Q: The target is a PilZ domain-containing protein from Ideonella.

Target sequence: MFAASFNNRRILKSVATVTIGEQSVEVHALEVDPSGIALIATFNPPVGTEMEVAFALVRAGRPAVALRLRTRVTHAILSRTYNGFRLNCSFIDPDPASLRALQQFMH

Starting nanobody: QVQLQESGGGLVQAGGSLRLSCAASGRTSSILAMGWFRQAPGKEREFVATILFIGGDTYYTDSVKGRFTISRDNAKNTVYLQMNSLKPDDTAVYYCAAETESVRDLENPDDYDYWGQGTQVTVSS

A: All structures and outcomes here are computed, not measured, with each change judged by how a model rates the predicted interface.

Q: The first trial is L32→T + S102→Q. The binder's L32, in CDR1, rests against target R68, while S102, in CDR3, touches target L67 and hydrogen-bonds to the R68 backbone. What happens?

A: The pair scores far below the start, which remains the parent sequence. The model cannot place the variant reliably. Glutamine may be too long for serine's hydrogen bond, but either substitution could be responsible.

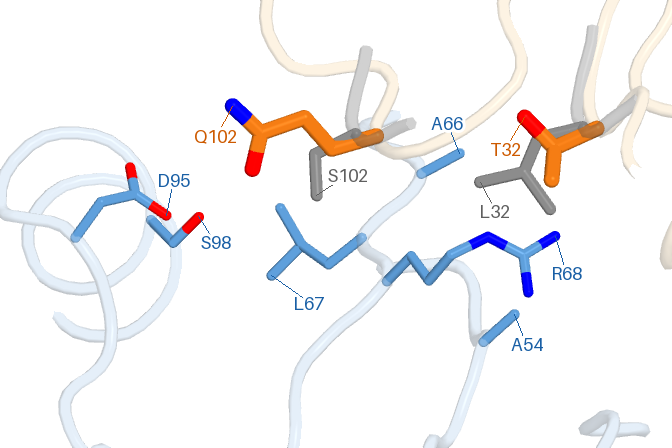
L32→T + S102→Q near target L67 and R68, with old side chains gray, new ones orange and target residues blue. Each close-up shows one of several predicted models, with close polar atoms joined by dashes; a bond that most other predictions lack is treated as absent in the text.

Q: What about E101→R + R104→Y in CDR3? E101 grazes target R68, and R104 forms a salt bridge with target D95, touches A97 and hydrogen-bonds to S98.

A: Predicted affinity is higher, and both substitutions enter the parent sequence. Y104 lies against target L67, A97 and S98 and hydrogen-bonds to D95 and S98. R101 makes no lasting contact, while binder I54 gains target A56. Tyrosine plausibly suits this partly hydrophobic, partly polar patch, though its contribution is not isolated.

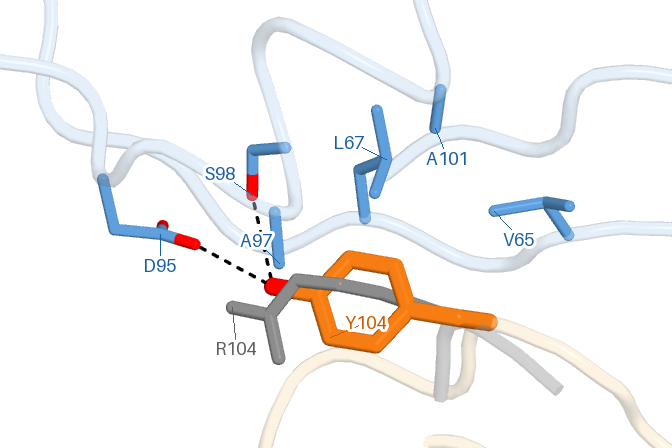
R104→Y among target L67, D95, A97 and S98.

Q: And G55→E + V103→Y? G55, in CDR2, brushes target V15, and V103 shares a backbone hydrogen bond with target A66.

A: This comes out far behind in the prediction, with no dependable binding position. A bulky ring might disrupt the backbone pairing, or glutamate might sit poorly beside the target's hydrophobic V15.

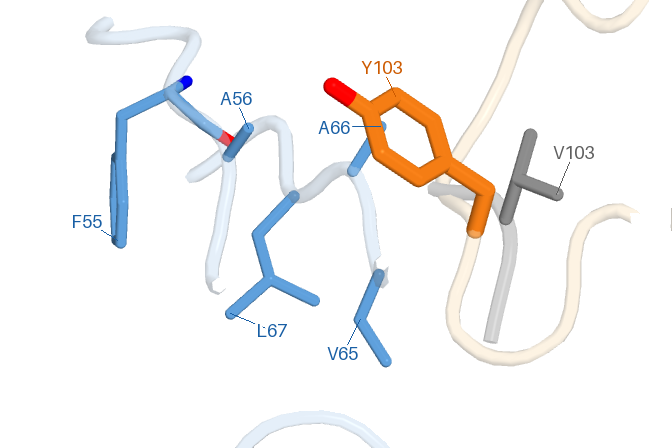
V103→Y near target V65, A66 and L67.

Q: What does L32→R do alone, replacing the leucine beside target R68?

A: By the model, the variant is much less likely to bind, and its placement is uncertain. A positive charge next to the target's arginine is probably unfavorable.

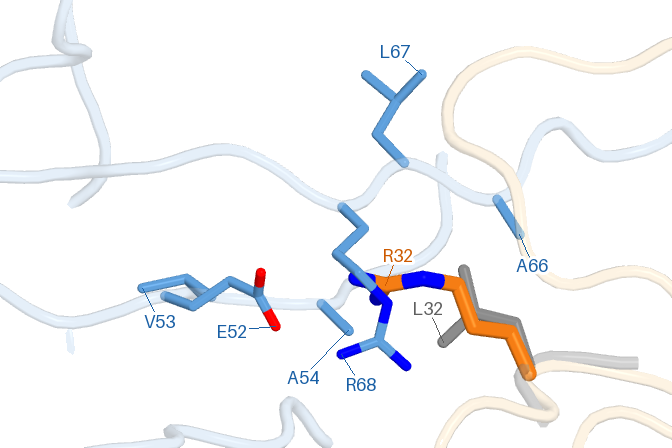
L32→R near target E52, A66 and R68.

Q: How does V103→E + D105→E fare? V103 pairs with the backbone of target A66, and D105, also in CDR3, leans on target P63.

A: It falls far below the parent sequence in the prediction, and no clear complex emerges. Losing valine, which favors an extended backbone, may weaken the pairing, though the longer acid at 105 could also matter.

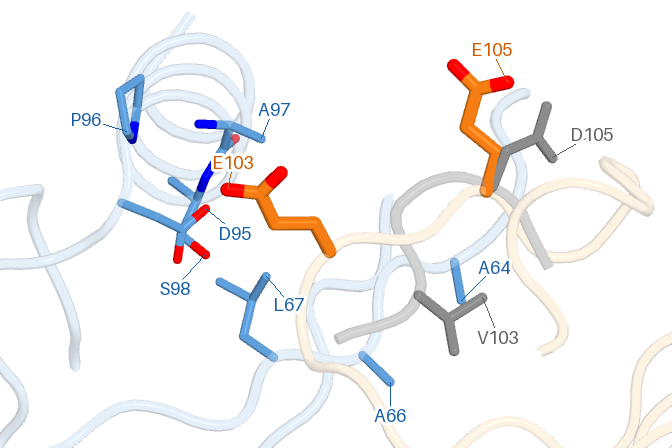
V103→E + D105→E near target A64, A66 and L67.

Q: What of G55→Y alone, at the glycine that skims target V15?

A: Predicted affinity is lower. Y55 hydrogen-bonds to the backbone of target K13 and touches S14 and V58, and binder Y59 gains target P63, but binder I54 loses target A56. Fitting the ring may displace CDR2 enough to outweigh the added contacts.

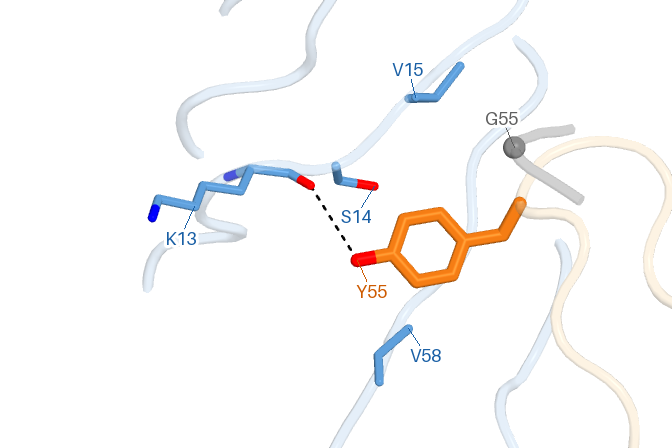
G55→Y with target K13, S14, V15 and V58.

Q: Next is S102→G + Y104→R. Both old residues touch target L67, with S102 bonding to the target's R68 backbone and Y104 to its D95 and S98.

A: The variant comes out far behind, and the model finds no convincing arrangement. Arginine at 104 is tolerated in the starting design, which casts suspicion on losing the serine hydroxyl, although the neighboring position 101 now differs too.

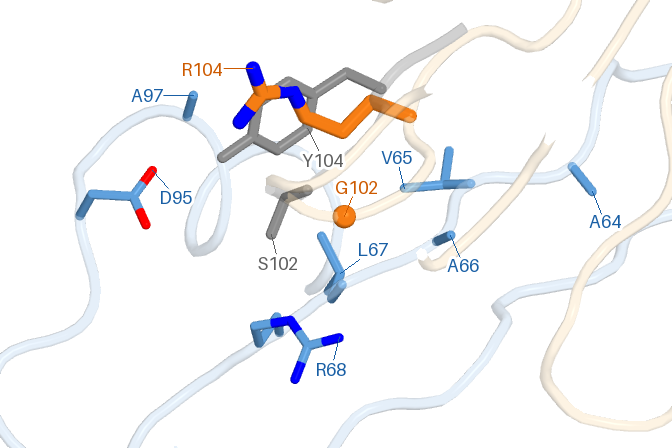
S102→G + Y104→R near target L67, R68 and D95.

Q: And S102→M + L106→W? S102 bonds to the backbone of target R68, and L106, further along CDR3, sits against target A64.

A: Binding is far less likely, by the model, and the contacts are too uncertain to read. Methionine cannot supply serine's hydrogen bond, and either larger side chain could crowd the interface.

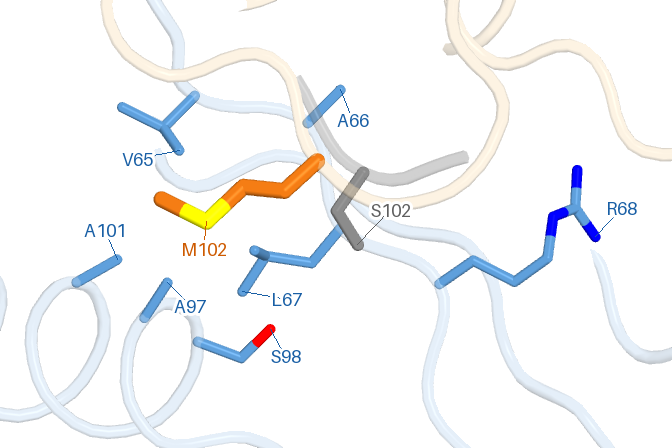
S102→M near target L67, R68 and S98.

Q: What happens with Y104→F + D105→S, where Y104 bonds to target D95 and S98, and D105 touches target P63?

A: Predicted affinity drops sharply, with no trustworthy placement. A hydroxyl on the ring and a negative charge disappear together, so this trial cannot separate their effects.

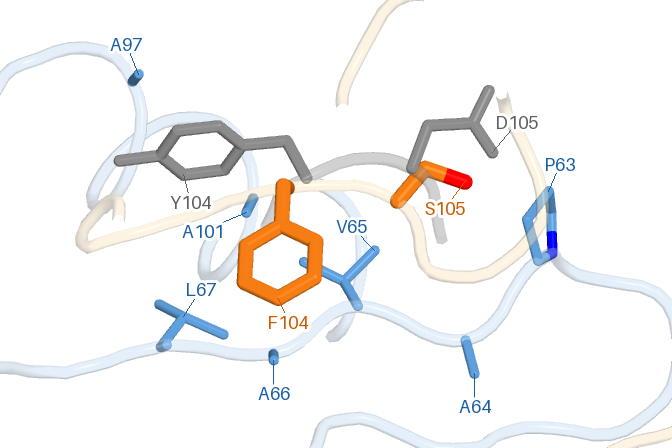
Y104→F + D105→S near target P63, L67 and A97.

Q: How about G56→D, at a CDR2 glycine with no consistent target contact?

A: It comes out ahead in the prediction and joins the parent sequence. D56 has no consistent contact either, so the contacts do not explain the gain.

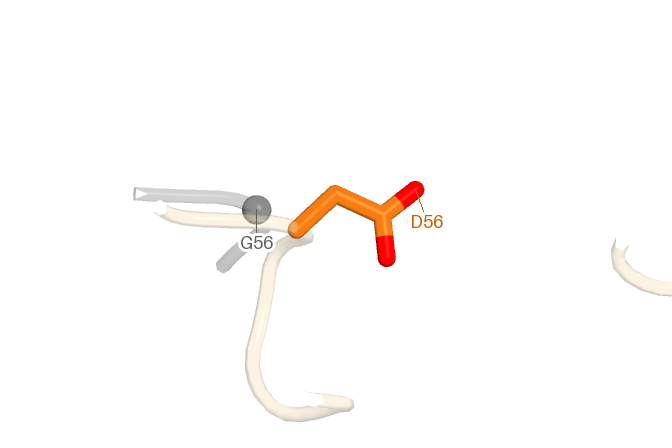
G56→D, with no target residue close enough to draw.

Q: Then G55→L + Y104→G? G55 lightly touches target V15, while Y104 spans target L67, D95, A97 and S98.

A: This scores far below the parent sequence and yields no reliable complex. Removing both ring and hydroxyl at 104 is probably costly, and leucine at 55 may add to the loss.

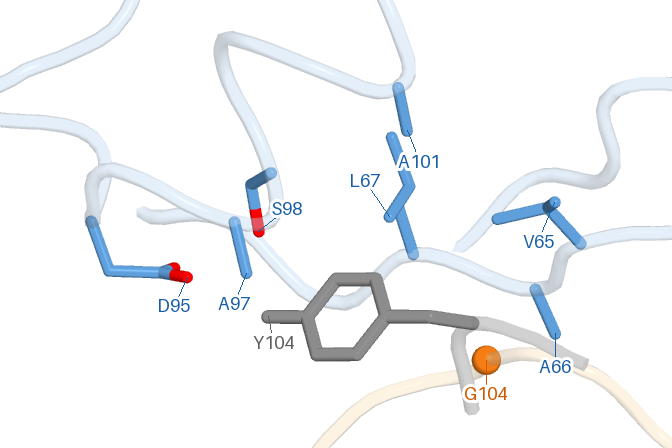
Y104→G near target L67, D95, A97 and S98.

Q: What about Y104→F by itself, removing only the hydroxyl that bonds to target D95 and S98?

A: Predicted affinity is much lower, and the model no longer settles on a binding position. This isolates the hydroxyl and suggests that the patch needs a hydrogen-bonding partner, which a plain ring cannot provide.

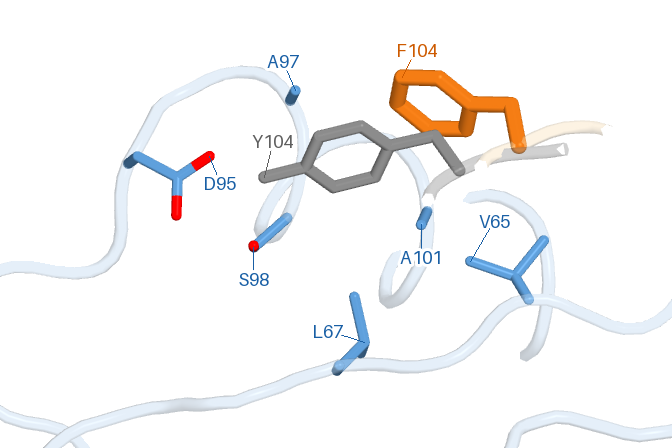
Y104→F among target L67, D95, A97 and S98.

Q: And V103→D + Y104→H, changing the valine paired with target A66 and the tyrosine bonded to target D95 and S98?

A: The pair lands far behind in the prediction, its placement unresolved. Histidine may be too short to reach tyrosine's partners, and aspartate is poorly suited to strand-like pairing. Either could account for it.

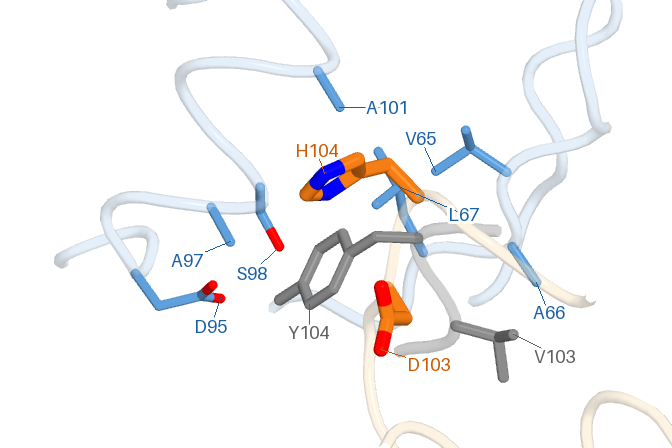
V103→D + Y104→H near target A66, D95 and S98.

Q: What does L106→V do? L106 rests on target A64, and their backbones share a hydrogen bond.

A: The variant is more likely to bind, by the model, and becomes the parent sequence. V106 keeps the same contacts, so they offer no explanation. Possibly the compact, beta-branched valine favors the extended backbone that pairs with the target.

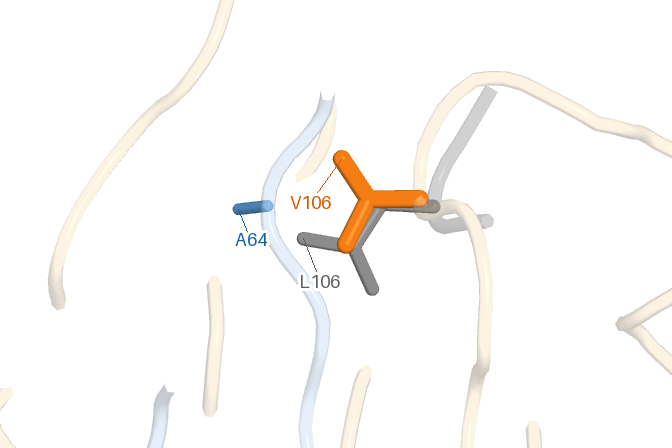
L106→V beside target A64.

Q: How does T100→S + S102→T fare in CDR3? T100 has a backbone hydrogen bond to target R68, and S102 touches target L67 and bonds to the R68 backbone.

A: It scores far below the parent sequence. S100 keeps its bond, and T102 still touches target L67 but loses the bond to R68. Binder L52, I54 and Y104 also lose target A66, V15 and L67, respectively. Threonine's extra methyl may misalign the hydroxyl, though position 100 could contribute.

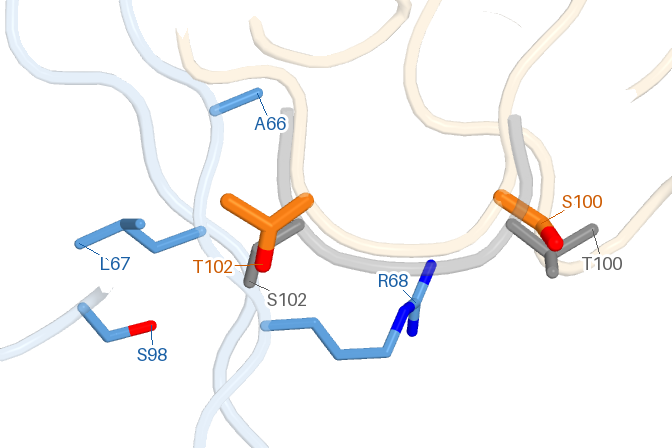
T100→S + S102→T near target A66, L67 and R68.

Q: And Y104→W, replacing the tyrosine that lies on target L67, A97 and S98 and bonds to D95 and S98?

A: Tryptophan comes out behind in the prediction. It still touches target A97 and bonds to S98, but loses L67 and D95, while binder Y59 gains target V58. The surviving hydrogen bond may explain why it costs less than phenylalanine.

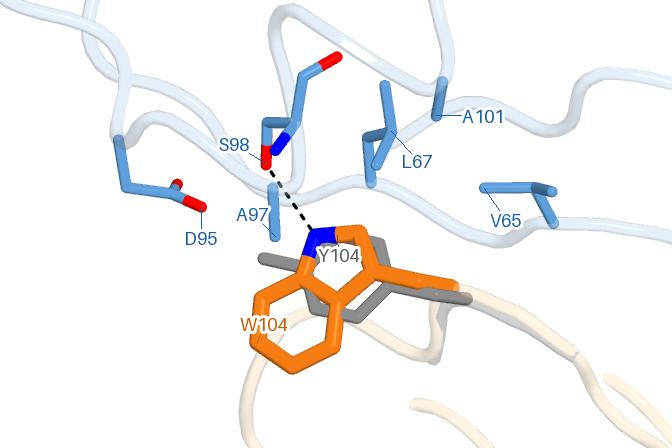
Y104→W among target L67, D95, A97 and S98.

Q: What about L52→G, at a CDR2 leucine resting on target A66?

A: The model makes binding much less likely and offers no firm placement. Glycine removes the hydrophobic cover over the target's alanine and may also loosen the loop.

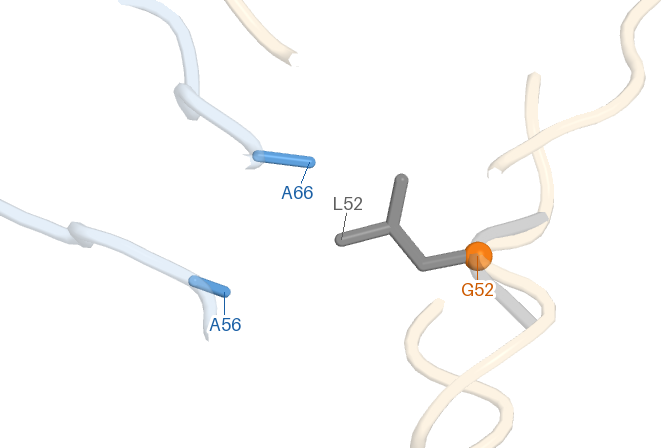
L52→G near target A56 and A66.

Q: How about I31→D, where the CDR1 isoleucine only just reaches target R68?

A: Predicted affinity is far lower. The binder shifts on the target, and D31 finds no steady partner, despite the possibility of a salt bridge with the target's arginine. Isoleucine may help shape CDR1, since its slight contact hardly explains the loss.

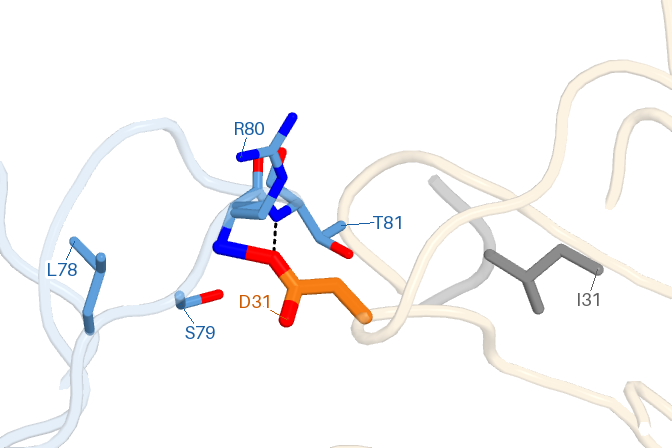
I31→D with target L78, S79, R80 and T81.

Q: And V103→A, trimming the valine whose backbone bonds to target A66?

A: It comes out far behind in the prediction. The backbone bond survives, but binder L52 loses target A66 and binder I54 loses target V15. Valine's side chain may therefore help position CDR2, consistent with the poor results of the pairs containing tyrosine, glutamate or aspartate here.

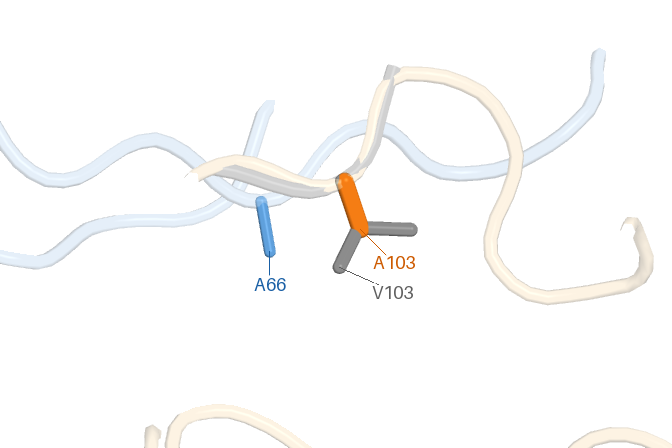
V103→A beside target A66.

Q: Which design is best overall?

A: It carries G56→D + E101→R + R104→Y + L106→V. It scores far above the start, and the model is confident of its interface.

Final sequence: QVQLQESGGGLVQAGGSLRLSCAASGRTSSILAMGWFRQAPGKEREFVATILFIGDDTYYTDSVKGRFTISRDNAKNTVYLQMNSLKPDDTAVYYCAAETRSVYDVENPDDYDYWGQGTQVTVSS

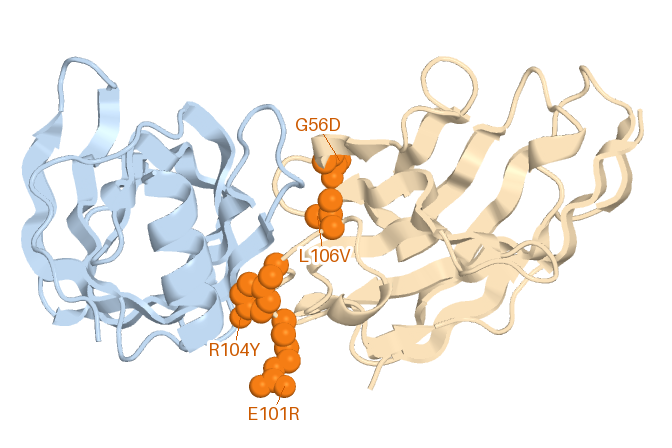
The whole final complex, with the target pale blue, the binder pale orange and the side chains that differ from the start as orange spheres.

Q: What does this target want from a binder?

A: The predictions favor a CDR3 that runs along target P63 to R68, with binder positions 103 and 106 pairing with the backbones of target A66 and A64. Valine is preferred at both. Position 102 appears to need a small hydroxyl side chain to bond to the target's R68 backbone, although serine is only ever replaced alongside another substitution. At 104, tyrosine does best, laying its ring against target L67 and A97 while bonding to D95 and S98.

Beside this, the modelled interface uses hydrophobic side chains, with binder L32 and L52 on target A66, I54 on target V15, A16, A54 and F55, and Y59 on target A64. Binder S30 and T100 add backbone hydrogen bonds to target R68. Aspartate is favored at binder position 56 without any steady contact.

In the binder, the predictions argue against removing the hydroxyl at 104, shrinking L52 or V103, and placing aspartate at 31, arginine at 32 or a large residue at 55, even one that adds contacts.